The target is a response regulator from Erythrobacteraceae, or possibly one domain of it.

Target sequence: MNSEAMLRDLSVLIVEDEFIVAVGLENTFRNAGASDVTVIGNIADAWDAVRSTRFDFALLDIRLPDGYSFPLAMNLMAQEVPVVIHSGHAEIYHSARLPGIIFCPKPATPAEIVHASFKAIQFNGISKTAHLQETLH

Starting binder sequence: MAKALEEGSSKELYPGFTPEERDAVPDLLKENYPEARAIVKKASSFEGQRKLFLPIVRAYVKAKRKKKKR

Predicted structure:
Amino acid sequence: MNSEAMLRDLSVLIVEDEFIVAVGLENTFRNAGASDVTVIGNIADAWDAVRSTRFDFALLDIRLPDGYSFPLAMNLMAQEVPVVIHSGHAEIYHSARLPGIIFCPKPATPAEIVHASFKAIQFNGISKTAHLQETLH
Amino acid sequence: MAKALEEGSSKELYPGFTPEERDAVPDLLKENYPEARAIVKKASSFEGQRKLFLPIVRAYVKAKRKKKKR
């Protein structure tokens, strides 16, 4: 299966406060097959979304206008929603000690973002990713 | 909070864009990402950045139309 369908039919949450980055991410996930992509620019609105809608996967920046995304990330993981942290703040990510959350540094190519997302999904979604794990080694 | 979710969804990224403008965004960013980013970052808010992005896309589409005619 090629990379253009690795995330087929997934509902994706993106939490990113920089518009251009958000546009690029949305395009990347749609090209990888995501059926629904939701973009949110702050923590408060992201909490509202997570409480009202179930997502299959979430990609979060670390720093947003109203704080850090770590509590949101941990809540999503507790709900068994795979999470990728996508940020230029690798040092903040490492010091926060976020077990089970995949880190994708900025900048990243579309392929790198899709690979990190696929990896996170395999970690948490056994029934959805069993055959995909075989293709990754 | 369905209203807030819809305002933050992919529909909300491109309010007022034509289909042609939306379809041009990937190629625009592939070719012009640093420049486009520098321009829109002059606004501090997500909405302000979106407003600065629209004329960039329109100029890009206009330029692509000229190339397609040739």

All structures and binding outcomes here are computed predictions, not experimental measurements.

## Variant 1

Mutating binder leucine 5 to serine, leucine 29 to isoleucine, lysine 41 to asparagine and glutamine 49 to tryptophan gives a large predicted regression from the starting design. Originally, binder Leu29 rests against target Ile20 and Val23, and binder Gln49 hydrogen-bonds to the backbone of target Phe19. Bulky tryptophan may disrupt that bond, but the variant cannot be placed reliably.

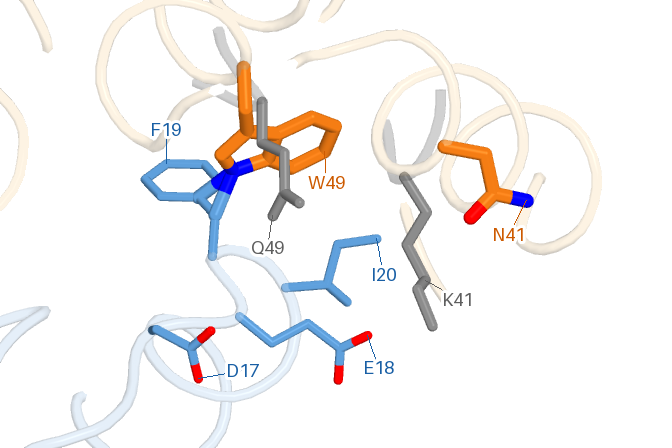
Binder glutamine 49 to tryptophan and lysine 41 to asparagine, with old side chains gray, new ones orange and target Asp17 to Ile20 blue. In every panel, a dashed line is a polar contact in that particular model; the text goes by what most predictions agree on, which may be fewer bonds.

## Variant 2

With leucine 13 to phenylalanine, leucine 29 to tyrosine, glutamine 49 to alanine and arginine 50 to methionine, predicted recognition is far poorer. Each original residue touches target Phe19, Ile20 or Val23. The new shapes may fit this hydrophobic patch badly, although no dependable complex emerges.

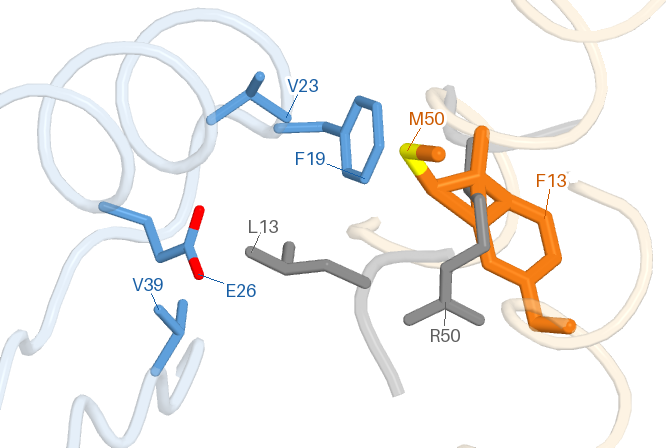
Leucine 13 to phenylalanine and arginine 50 to methionine, overlaid on the earlier pose beside target Phe19 and Val23.

## Variant 3

The computed effect of methionine 1 to phenylalanine, tyrosine 33 to lysine, valine 40 to isoleucine and lysine 41 to arginine is strongly unfavorable. Binder Tyr33 and Val40 originally cover target Ile20, which a charged lysine may suit poorly. The new contacts are uncertain.

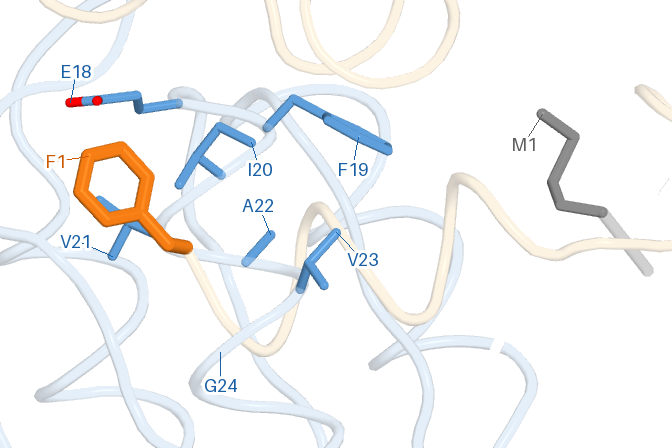
Methionine 1 to phenylalanine, overlaid on the earlier pose with target Glu18 to Gly24.

## Variant 4

Here leucine 5 to alanine, tyrosine 33 to serine, arginine 37 to glutamate and glutamine 49 to leucine sharply lower predicted binding. The arrangement is unresolved, but glutamate cannot keep the salt bridge from binder Arg37 to target Glu18, and a leucine side chain cannot hydrogen-bond to the target backbone.

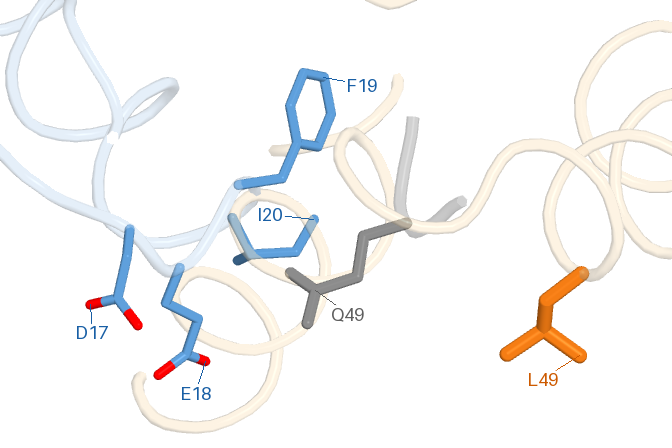
Glutamine 49 to leucine, overlaid on the earlier pose beside target Asp17 to Ile20.

## Variant 5

When arginine 37 to phenylalanine and phenylalanine 53 to methionine are introduced, modelled binding declines steeply. The pair removes a charged partner for target Glu18 and a ring against target Phe19 and Ile20. Either loss could matter, and no trustworthy pose results. The starting design remains the current lead.

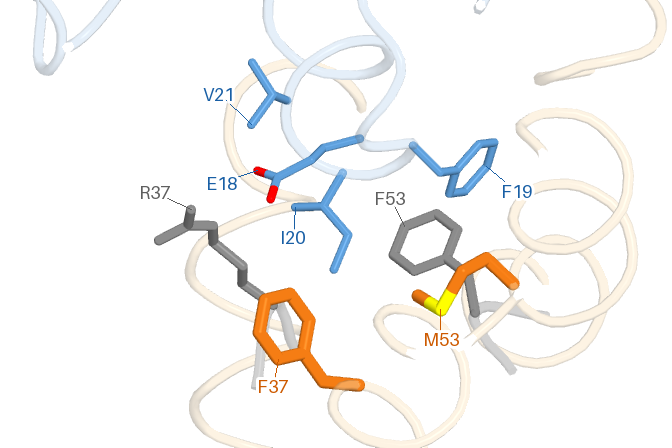
Phenylalanine 53 to methionine and arginine 37 to phenylalanine, with target Glu18 to Val21.

## Variant 6

Glutamate 7 to alanine, glutamate 12 to alanine, lysine 41 to arginine and leucine 52 to alanine give a predicted improvement, and all are carried forward. Where binder Lys41 simply touches target Glu18, arginine forms a salt bridge. This plausibly helps, though the other mutations, which lack persistent target contacts, may contribute. The same arginine does not rescue variant 3.

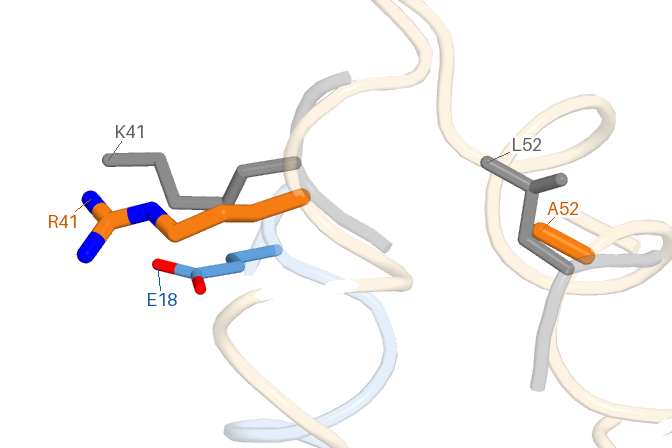
Lysine 41 to arginine and leucine 52 to alanine, with target Glu18.

## Variant 7

With alanine 12 to methionine and phenylalanine 53 to leucine, predicted recognition is far poorer than in the current lead. Binder Ala12 has no lasting target contact, so suspicion falls on losing the ring against target Phe19 and Ile20. The variant's placement is too uncertain to confirm this.

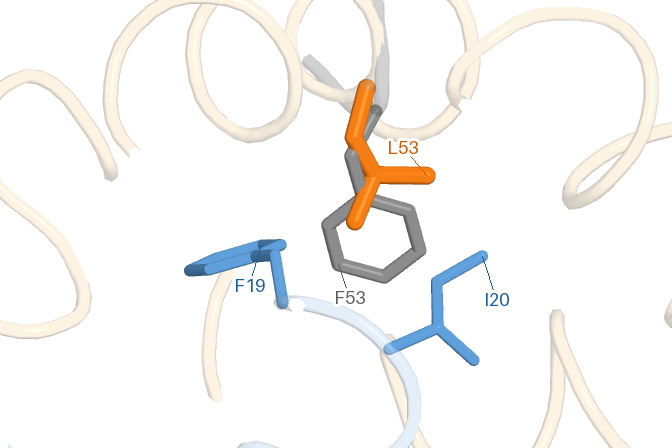
Phenylalanine 53 to leucine, with target Phe19 and Ile20.

## Variant 8

The computed effect of lysine 3 to histidine and phenylalanine 46 to tyrosine is unfavorable. Binder position 3 loses target Asp45. The tyrosine keeps target Asp17 and Phe19 but trades target Glu18, Ala22 and Val39 for Gly41, suggesting that its hydroxyl displaces the ring.

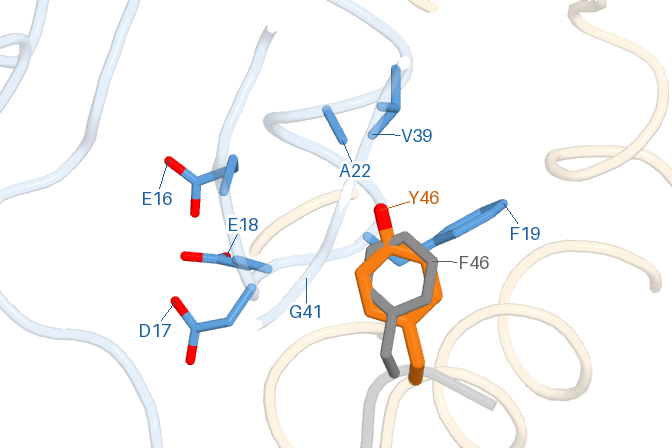
Phenylalanine 46 to tyrosine, with target Asp17, Phe19, Val39 and Gly41.

## Variant 9

Here glutamate 6 to lysine and proline 15 to arginine raise predicted binding, and both join the current lead. Neither original residue consistently touches the target. Binder Lys6 now hydrogen-bonds to target Thr53, perhaps securing the binder's loop, while binder Arg15 gains no stable partner.

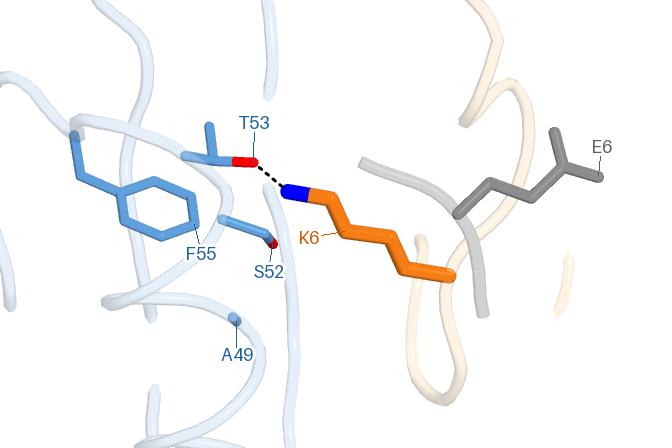
Glutamate 6 to lysine, with target Ala49, Ser52, Thr53 and Phe55.

## Variant 10

When lysine 6 to glycine, serine 10 to aspartate, leucine 29 to lysine and phenylalanine 53 to leucine are introduced, modelled binding declines sharply. The bond to target Thr53 disappears. Binder Ser10 had hydrogen-bonded to target Glu26, Arg30 and the Val37 backbone, whereas aspartate puts a like charge beside that glutamate. Binder Lys29 only grazes target Ile20. These losses apparently outweigh contacts gained elsewhere.

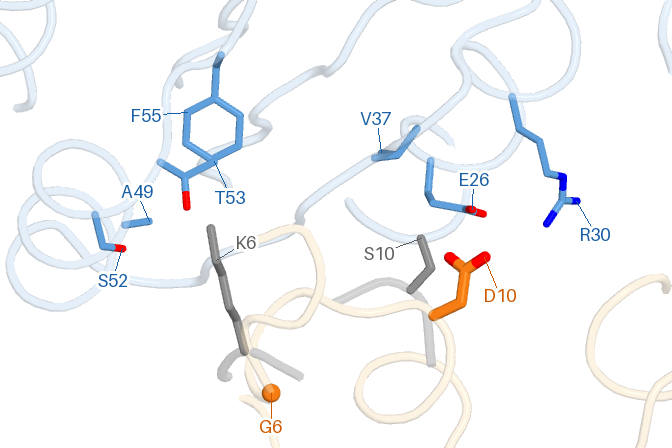
Serine 10 to aspartate and lysine 6 to glycine, with target Glu26, Arg30 and Thr53.

## Variant 11

Arginine 41 to glutamate and phenylalanine 46 to isoleucine give a predicted regression. A salt bridge to target Glu18 becomes a likely repulsion, and isoleucine keeps only target Phe19 from the ring's broad footprint. A new bridge between binder Arg22 and target Glu26 seems insufficient compensation.

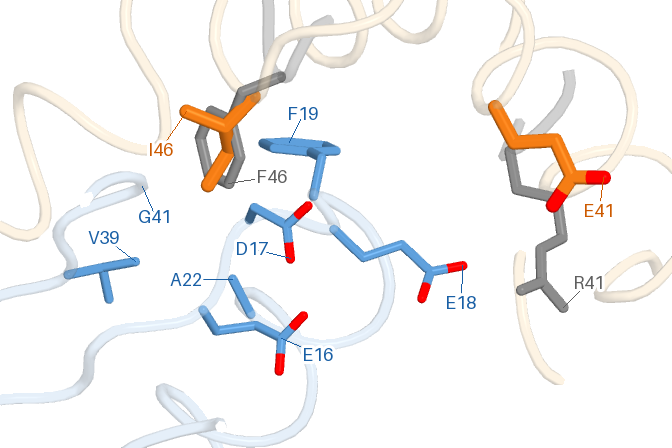
Phenylalanine 46 to isoleucine and arginine 41 to glutamate, with target Glu18, Phe19 and Val39.

## Variant 12

With lysine 3 to arginine, serine 9 to aspartate, arginine 50 to alanine and phenylalanine 53 to tryptophan, predicted recognition is far poorer. Binder positions 50 and 53 keep their partners, but the binder shifts, separating its Tyr33 from target Ile20 and loosening its Arg37 from target Glu18. The larger ring may drive this movement.

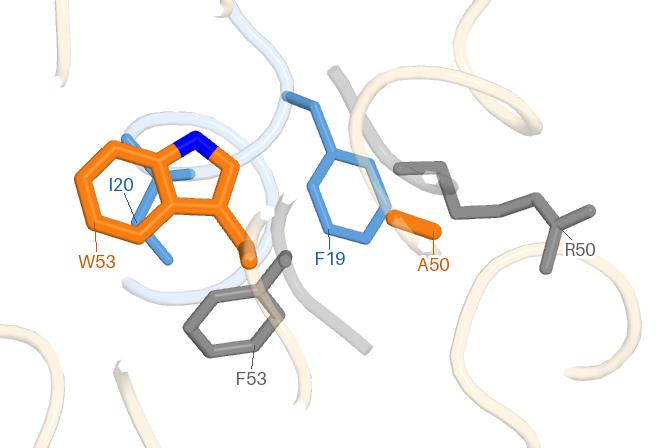
Phenylalanine 53 to tryptophan and arginine 50 to alanine, with target Phe19 and Ile20.

## Variant 13

The computed effect of serine 10 to asparagine and arginine 50 to methionine is unfavorable. Methionine preserves contact with target Phe19, but asparagine only brushes target Glu26, Arg30 and Val37, losing serine's hydrogen bonds. Together with variant 10, this suggests that the site suits a small hydroxyl group.

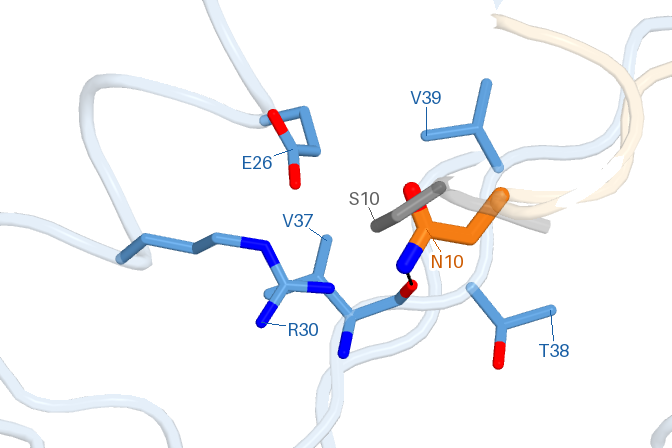
Serine 10 to asparagine, with target Glu26, Arg30 and Val37.

## Variant 14

Here alanine 7 to histidine, arginine 37 to serine, arginine 41 to alanine and glutamine 49 to methionine greatly lower predicted binding. No reliable complex is obtained. Removing both salt bridges to target Glu18 and the hydrogen bond to the backbone of target Phe19 is a plausible cause.

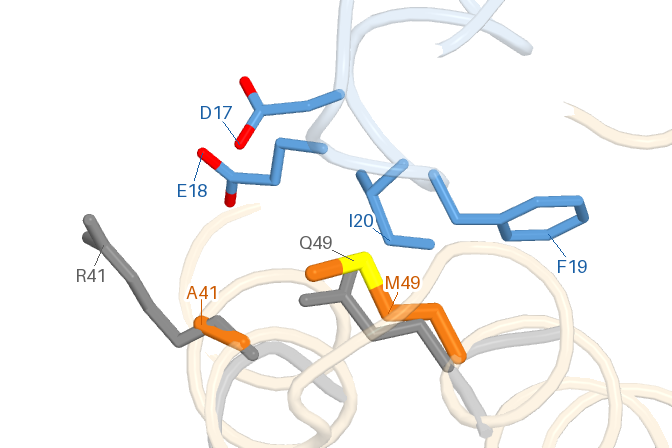
Glutamine 49 to methionine and arginine 41 to alanine, overlaid on the earlier pose beside target Glu18 and Phe19.

## Variant 15

When proline 55 to glutamate and valine 57 to alanine are introduced, modelled binding improves, and both are retained. Neither position steadily contacts the target before or after. Elsewhere, binder Phe53 gains target Val23, while binder Ser10 loses its hydrogen bond to target Glu26 and binder Val40 leaves target Ile20. Removing proline may regularize the binder's third helix, but the contacts alone do not explain the gain.

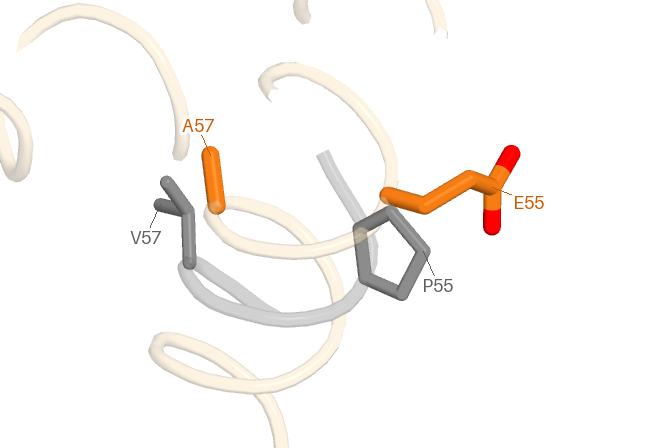
Proline 55 to glutamate and valine 57 to alanine, with no target residue near enough to draw.

## Variant 16

Arginine 37 to isoleucine and phenylalanine 53 to tryptophan give a large predicted regression. Isoleucine keeps target Ile20 but forfeits the bridge to target Glu18. Tryptophan retains phenylalanine's partners, yet binder Leu29 loses target Ile20 and binder Phe46 loses target Asp17. Lost charge and added bulk may both contribute.

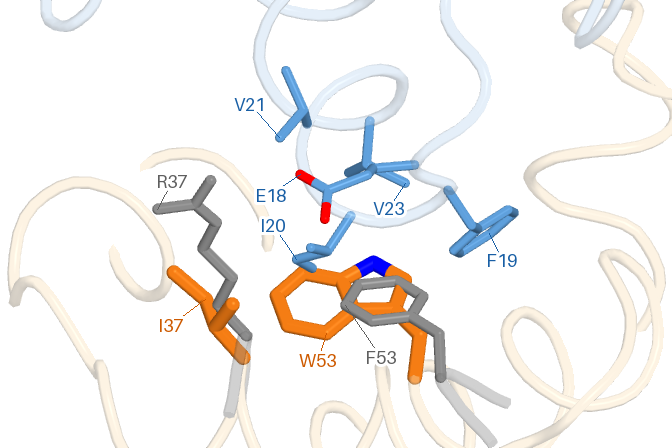
Phenylalanine 53 to tryptophan and arginine 37 to isoleucine, with target Glu18, Phe19, Ile20 and Val23.

## Variant 17

With leucine 13 to isoleucine, proline 19 to lysine, serine 44 to glycine and tyrosine 60 to phenylalanine, predicted recognition improves, and all are kept. Of these binder positions, only 13 steadily touches the target, retaining its Phe19, Glu26 and Val39 while releasing its Val23. Binder Phe46 picks up target Val39. These small changes leave the cause unclear.

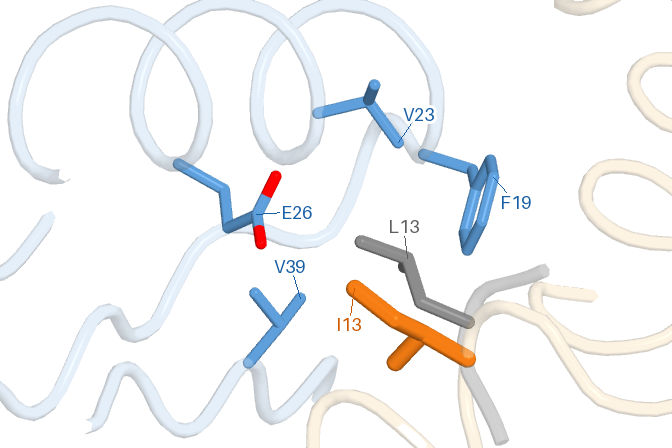
Leucine 13 to isoleucine, with target Phe19, Val23, Glu26 and Val39.

## What the predictions favor

Variant 17 is the best design overall, with predicted binding far better than that of the starting design. It accumulates the mutations of variants 6, 9, 15 and 17.

Final binder sequence: MAKALKAGSSKAIYRGFTKEERDAVPDLLKENYPEARAIVRKAGSFEGQRKAFLEIARAFVKAKRKKKKR

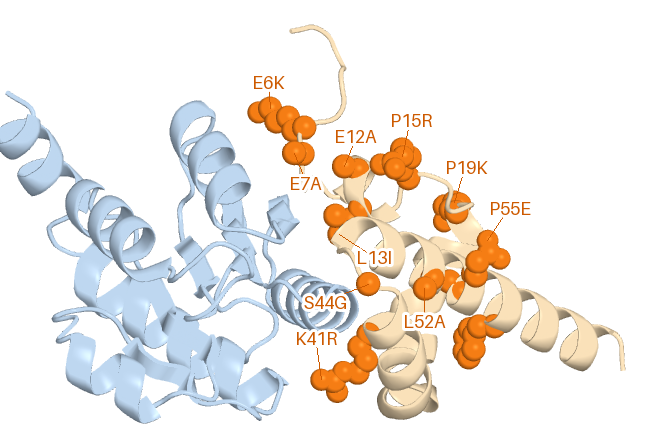
The final complex, with the target pale blue, the binder pale orange and side chains that differ from the start as orange spheres.

The predictions favor close hydrophobic cover over target Phe19, Ile20 and Val23. The binder supplies it through phenylalanines at 46 and 53, aliphatic residues at 13, 29 and 40, and Tyr33, with Arg50 alongside. Around this patch, they favor binder arginines at 37 and 41 for target Glu18, glutamine at 49 for the backbone of target Phe19, and serine at 10 for target Arg30. Binder Gly8 adds a backbone hydrogen bond to target Val39.

Because every variant combines mutations, these individual preferences remain inferences. The predicted gains come from conservative interface changes and from mutations outside the main contacts. The changes to avoid are acidic residues facing target Glu18 or Glu26, lysine against the hydrophobic patch, loss of the polar anchors, and either smaller or larger replacements for binder Phe46 and Phe53.